# A nanobody against a RelE/ParE family toxin

A glutamate sits amid hydrophobic side chains on a helix of the target, a type II toxin-antitoxin system RelE/ParE family toxin from Pseudomonadota. The starting nanobody covers this patch mainly with its CDR2 loop. All structures and outcomes here are computed, and no experiment supports them.

Target: MKVEFHPDALAEYEDAAHYYAECQPGLEVRFIAAVEHTLQQISDAPESWRILEEDVHWHLTRVFHYAALYTIEKDYVLIIAVMH

Starting nanobody: QVQLQESGGGLVQAGGSLRLSCAASGSISNILVATWYRQAPGKQREWVATMPKFPRDIYASSVEGRFTLSRDNAKNTVYLQMNSLKPEDTAVYYCNLIDTDGEYWGQGTQVTVSS

Backbone model:
């Protein structure tokens, strides 16, 4: 299923990546990989993950303890937040 | 096992352009993250740019607007187009790929920008 981003969620994702790059070289890639693994799982089975509220779902990254919050639309999944 | 080979480096005058390639050999599937790093003599390795699978590419501030990532899925190759090159871009450039199974590094390609 296609994955789209709300502008605020994309900004959160990008800002976190830059933060980790400034903390230590290589942490940005570890963070991005953790999120991308989570997004792949959401893309493969969007209805399989926990419901937070009504039509909002969430899935936790395996490391870094970020959550991807999303809604399921007709033809795509909308990522509405990438938050700690 | 997957092996990465960077190419396209060389000597170029300031203001010039180069296109780096990172070609994966072996069975690589579902690239989740592609990243370029660079390291100049006597300096720490520096993040340059990352192509995640789902959102858009992300660039370090020092290269944004000058460097562009692209990908050829048929060739399992990621490219870094470097425009408006400056002497401070001189470094060995390294490619890093992460797929669903593992993380892979190339050996690097030298880029030298003369004034």
């Amino acid at each position: 299923m296609k994955v789209e981003f709300h502008p605020d969620a994309l900004a959160e994702y990008e800002d976190a990546a830059h933060y980790y790059a400034e903390c230590q070289p290589g942490l940005e890639v570890r963070f991005i990989a953790a999120v991308e693994h989570t997004l792949q799982q959401i893309s493969d089975a969007p209805e399989s993950w926990r419901i937070l509220e009504e039509d909002v779902h969430w899935h936790l990254t395996r490391v870094f303890h970020y959550a991807a919050l999303y809604t399921i639309e007709k033809d795509y999944v909308l990522i509405i937040a990438v938050m700690h | 096992q997957v092996q990465l080979q960077e190419s396209g480096g060389g000597l170029v005058q300031a203001g010039g352009s180069l296109r780096l390639s990172c070609a994966a050999s072996g069975s690589i599937s579902n690239i989740l993250v592609a990243t370029w790093y660079r390291q100049a003599p006597g300096k720490q390795r520096e993040w340059v740019a990352t192509m995640p699978k789902f959102p858009r590419d992300i660039y370090a501030s020092s290269v944004e607007g000058r460097f562009t990532l692209s990908r050829d899925n048929a060739k399992n190759t990621v490219y870094l187009q470097m425009n408006s090159l400056k002497p401070e871009d001189t470094a060995v450039y390294y490619c890093n790929l992460i797929d669903t199974d593992g993380e892979y590094w190339g050996q690097g390609t030298q880029v030298t920008v003369s004034s």

Numbering runs sequentially along each chain, without an antibody scheme. Substitutions are always in the binder, and each mutant is built on and compared with the current lead, initially the starting nanobody.

## 1. T50Y, F54Y, R56W, N96V

In CDR2, T50 touches target I32, F54 fills a pocket of target V3, F5, E36, L39, Q40 and S43, and R56 pairs with target E14. What do these aromatic substitutions do alongside N96V in CDR3?

The calculation disfavors them. Binder Y50 hydrogen-bonds to target E28, but Y54 loses target F5 and W56 cannot keep the salt bridge, losses that may outweigh the gain.

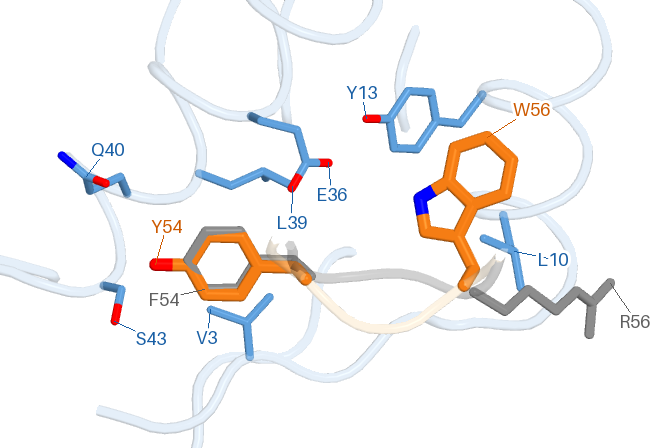
F54Y and R56W near target F5's neighbours V3, L10, Y13 and E36, with old side chains gray, new ones orange and target residues blue. In every panel, a dashed line is a polar contact in that particular model; the description keeps to bonds found in a majority of the models.

## 2. P52F, F54G, P55H, R56Y

Binder P52 rests on target I32 and E36, and P55 on target F5 and Y13. Can both prolines change along with F54 and R56?

The predicted effect is strongly negative, with no reliable placement of the binder. Glycine probably empties the pocket, while removing the prolines may loosen the loop.

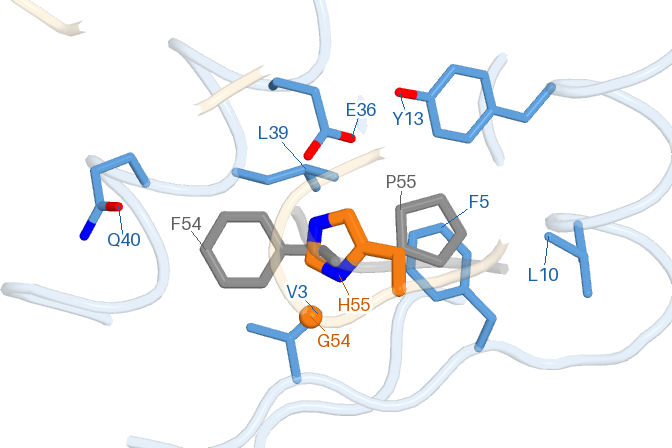
F54G and P55H, overlaid on the earlier pose, near target F5, Y13 and L39.

## 3. L32K, I58L, I98L

Binder L32 in CDR1 meets target H37, I58 in CDR2 meets target E14, and I98 in CDR3 meets target A33. How do a lysine and leucines compare?

They are computed to be highly unfavorable. Although binder L58 adds target Y13 and I32, K32 leaves target H37 and only grazes E36. Losing that nonpolar cover may contribute.

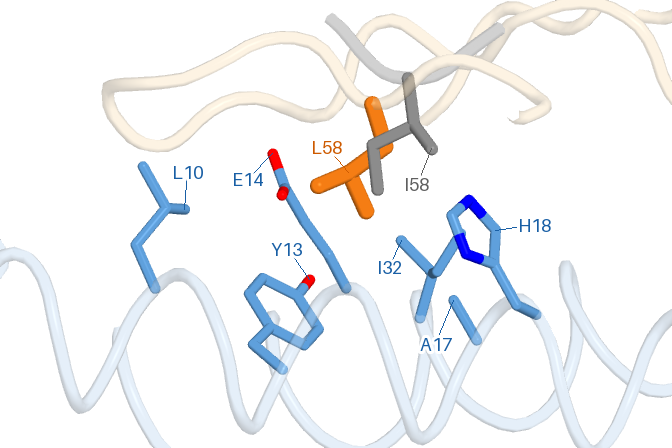
I58L near target Y13, E14 and I32.

## 4. K53R, F54V, I58Q

Binder K53 hydrogen-bonds to target E36 and Q40, F54 occupies the pocket, and I58 touches target E14. What follows when they all change?

The calculation strongly disfavors the mutant and cannot dock it convincingly. Valine may be too short for the pocket.

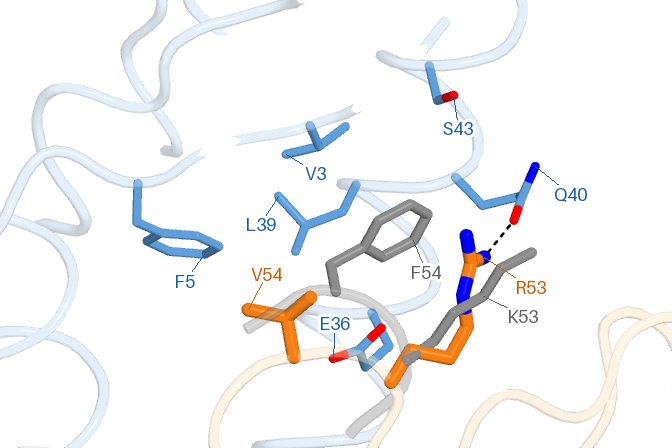
F54V and K53R near target E36, L39 and Q40.

## 5. F54R, R56G, T100P

Here the binder replaces the pocket's F54, the salt-bridging R56, and T100, which brushes target H37 from CDR3. How does it fare?

Severe destabilization is predicted, and the binding position is uncertain. Glycine removes the charge facing target E14, but no substitution can be singled out.

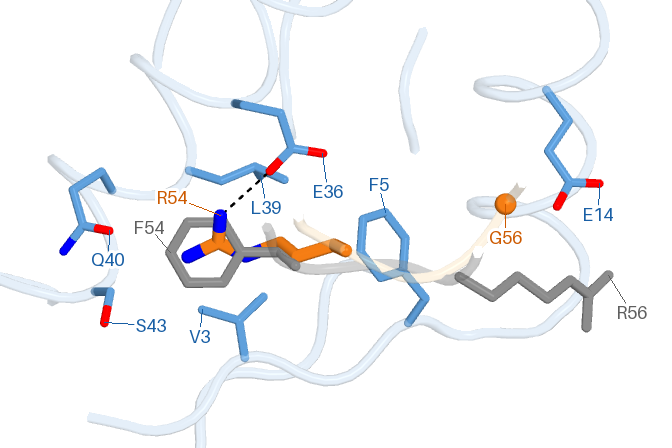
F54R and R56G near target E14, E36 and L39.

## 6. P52N, F54T, P55W

Binder P52, F54 and P55 cover target I32, the pocket and target Y13, respectively. Do polar residues followed by tryptophan suit this surface?

The result is computed to be very unfavorable, without a dependable pose. Small polar side chains plausibly leave hydrophobic surface uncovered.

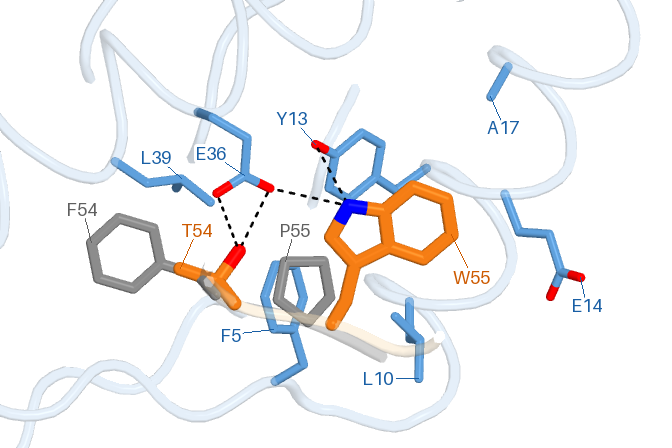
F54T and P55W near target F5, Y13 and L39.

## 7. I31V, P55R, R56P, T100D

Binder P55 touches target F5 and Y13, while R56 reaches target L10 and E14. I31 and T100 make little or no contact. What if proline and arginine trade places as these others change?

The predicted effect is positive, and this mutant becomes the current lead. Binder R55 lies along target F5, L10 and Y13, hydrogen-bonds to the L10 backbone and takes over the E14 salt bridge, while P56 keeps L10. Arginine's long stem and charged tip both seem useful here.

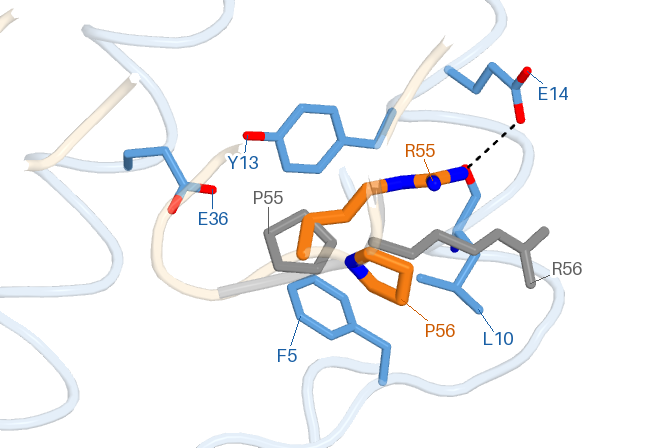
P55R and R56P near target F5, L10, Y13 and E14.

## 8. S29E, N30D, I98G

In CDR1, S29 has no lasting contact and N30 hydrogen-bonds to target Q40. Binder I98 now only skims target V29 and A33. What do acids and a glycine bring?

The calculation favors them, and all carry forward. None holds a steady contact, but binder D100 gains a hydrogen bond to target H37, P56 reaches target F5, and I58 reaches target I32. The benefit may be indirect.

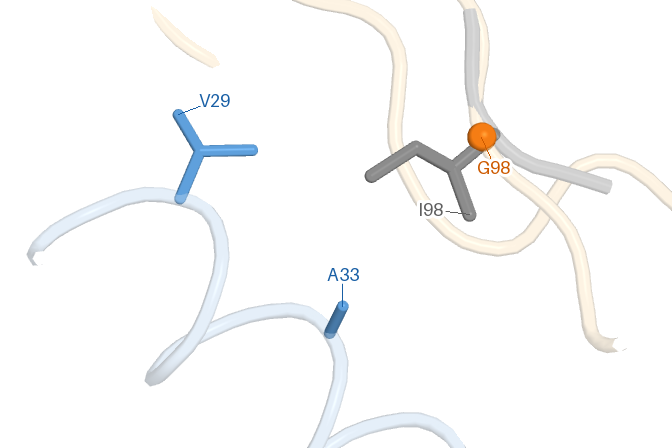
I98G near target V29 and A33.

## 9. R55P, P56R, D100A

Binder R55 bonds to target L10 and E14, P56 touches target F5 and L10, and D100 bonds to target H37. What happens if the swap is reversed and the aspartate trimmed?

This is predicted to destabilize the complex greatly. Binder R56 recovers the salt bridge, but the hydrogen bonds to target L10 and H37 vanish, and binder F54 loses target F5. Ion pairing alone seems insufficient.

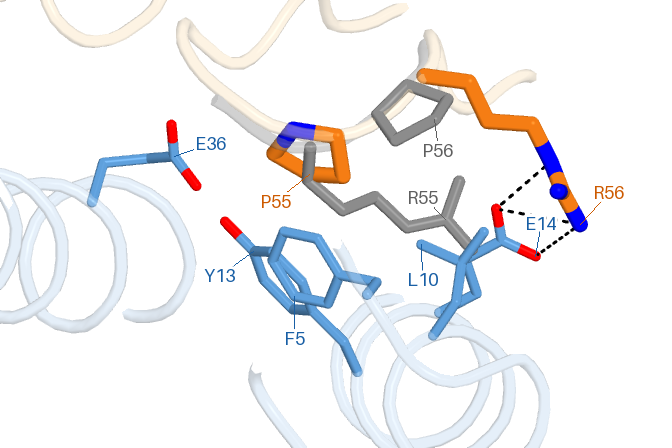
R55P and P56R near target L10, Y13 and E14.

## 10. L32M, F54I, R55K, P56V

Binder L32 covers target E36 and H37, F54 fills the pocket, R55 pairs with target E14, and P56 meets target F5 and L10. Are broadly similar side chains interchangeable?

The calculation heavily disfavors them. Binder M32 and V56 keep their partners, but I54 loses target F5 and S43. Binder K55 turns toward target E4, near the like-charged K2, suggesting that charge alone cannot reproduce arginine's fit.

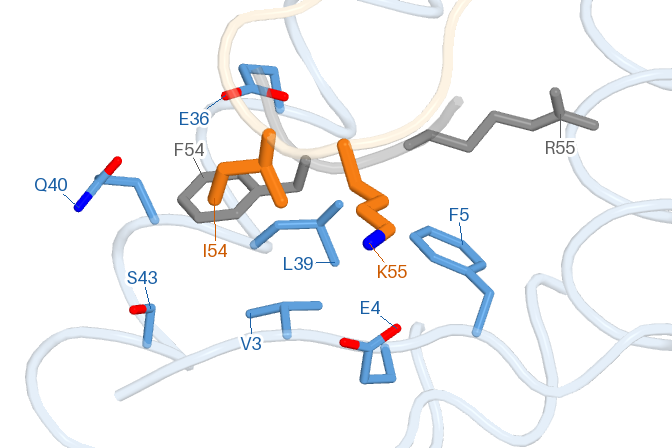
F54I and R55K near target V3, E4, F5 and L39.

## 11. L32E, V33L, T35W, F54H

In CDR1, L32 touches target E36 and H37, V33 touches target I32 and A33, and T35 touches target V29. How does changing these and the pocket's F54 play out?

The predicted effect is sharply negative. Binder L33 and W35 find no new partners. E32 and H54 add hydrogen bonds, but H54 loses target F5 and S43, and E32 brings negative charge beside target E36, a likely cost.

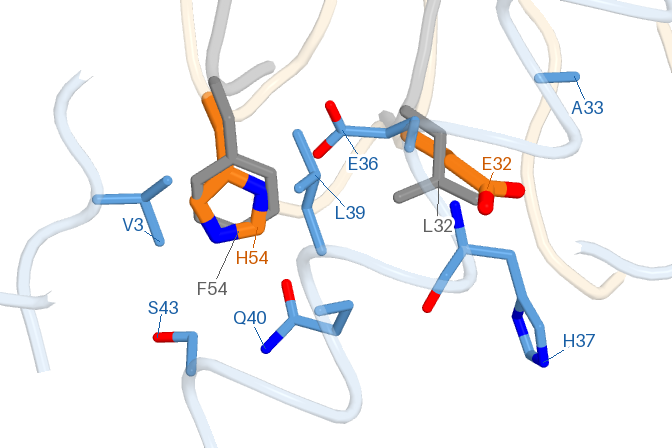
F54H and L32E near target E36, H37 and L39.

## 12. P52A, R55H, P56R, D100P

Binder P52 contacts target I32 and E36, R55 pairs with target E14, P56 contacts target F5 and L10, and D100 bonds to target H37. What comes of replacing them together?

The mutant is computed to be unfavorable. Binder H55 keeps much of arginine's footprint, and R56 supplies the salt bridge. However, A52 loses target I32, R56 loses target F5, and P100 gives up the H37 bond, which together may explain the decline.

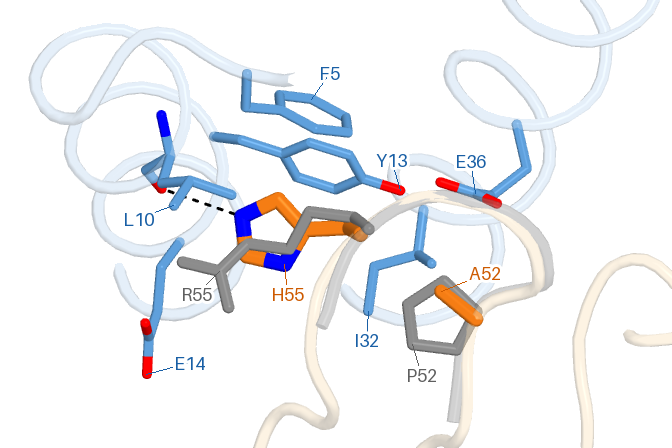
R55H and P52A near target Y13, E14 and I32.

## 13. V33I, T50W, F54R

Binder V33 and T50 both touch target I32, and F54 sits in the pocket. Is there room for larger side chains?

They are predicted to stabilize the complex, making this the current lead. Binder I33 keeps valine's partners, while W50 spreads across target A17, H18, E28 and I32. R54 retains target V3, L39 and the backbone bond to E36, and hydrogen-bonds to Q40. Since F54R also appears in the disfavored mutant 5, its value probably depends on its neighbours.

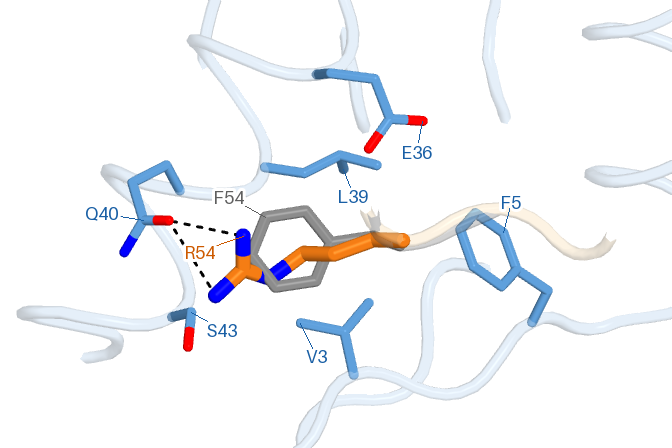
F54R near target V3, E36, L39 and Q40.

## 14. L32I, W50V, D99L

Binder L32 covers target A33, E36 and H37, W50 spans target A17 to I32, and D99 in CDR3 bonds through its backbone to target R30. How do aliphatic replacements perform?

The calculation strongly disfavors them. The binder shifts, V50 touches only target V29, and L99 has no stable partner. Tryptophan's breadth may help hold the orientation.

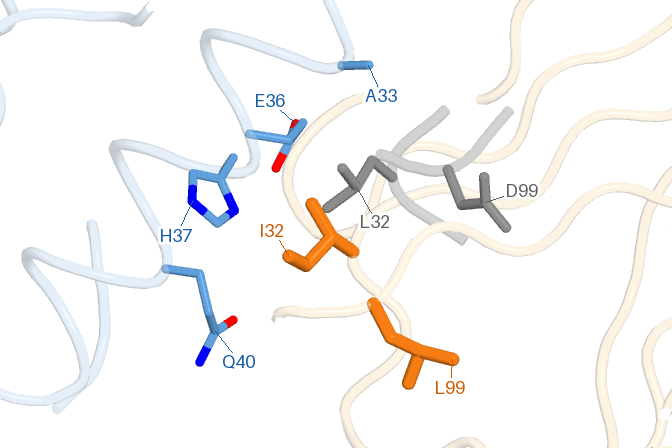
L32I and D99L near target A33, E36, H37 and Q40.

## 15. P52R, R55H, I58N

Binder P52 touches target Y13, I32 and E36, while R55 and I58 both meet target E14. What if arginine moves to position 52 and asparagine enters at 58?

A large destabilization is predicted. Binder R52 pairs with target E14, but H55 loses target L10, P56 loses target F5 and L10, and N58 scarcely reaches E14. The salt bridge apparently cannot offset the lost packing.

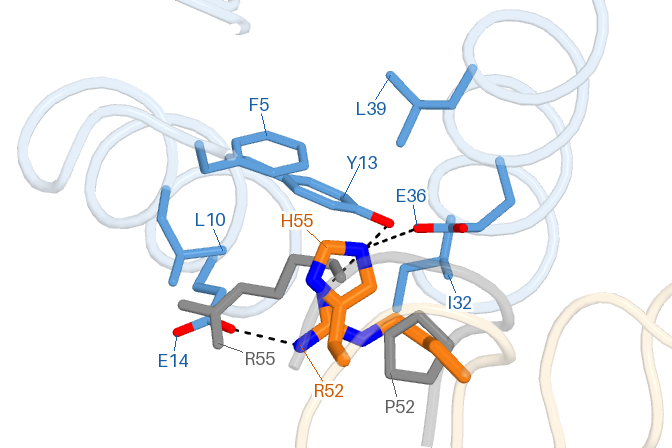
R55H and P52R near target L10, Y13 and E14.

## 16. P56T, I58V, G102V

Binder P56 rests on target F5 and L10, I58 touches target E14, and G102 in CDR3 bonds through its backbone to target R30. Do small branched side chains fit?

They are computed to be markedly unfavorable. Binder V58 keeps its partner, but T56 only grazes target L10 and V102 loses the R30 bond. Proline and glycine may support backbone shapes that these replacements resist.

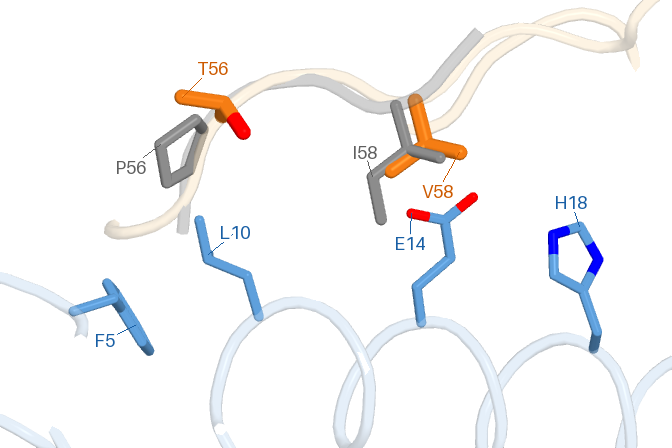
P56T and I58V near target F5, L10 and E14.

## What the predictions favor

Mutant 13 is the best design, with a confidently modelled interface computed to be far more favorable than the start. It combines the substitutions of mutants 7, 8 and 13.

Final nanobody: QVQLQESGGGLVQAGGSLRLSCAASGSIEDVLIATWYRQAPGKQREWVAWMPKRRPDIYASSVEGRFTLSRDNAKNTVYLQMNSLKPEDTAVYYCNLGDDDGEYWGQGTQVTVSS

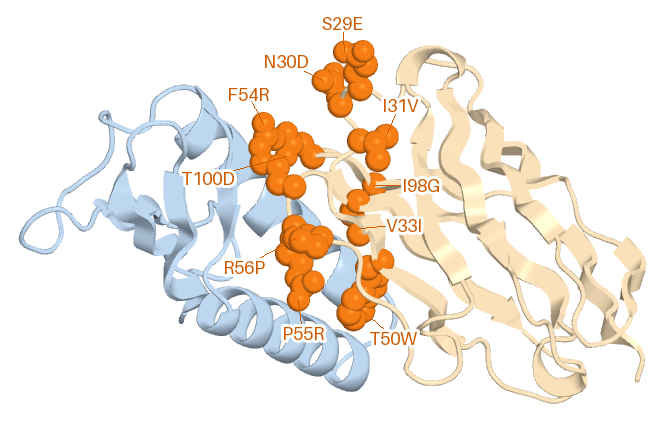
The final complex, with the target pale blue, the binder pale orange and side chains that differ from the start as orange spheres.

Substitutions always come in groups, so individual preferences remain inferences. The predictions favor an interface centred on CDR2: a broad tryptophan at binder position 50, phenylalanine or arginine at 54 reaching target V3 and L39, and arginine at 55 lying along target F5, L10 and Y13 while pairing with E14. Prolines at 52 and 56 supply compact packing, and the backbones of 54 and 55 bond to target E36.

Around this core, they favor nonpolar L32, I33 and I58 in the binder, with hydrogen bonds from its Y37 to target E28 and its K53 to target Q40. In CDR3, D100 engages target H37 and R62, while E103 and the backbones of D99 and G102 hold target R30.

They disfavor mutants that shorten position 54, shrink W50, replace P52, L32 or I58, or gain a salt bridge at the expense of hydrophobic contact.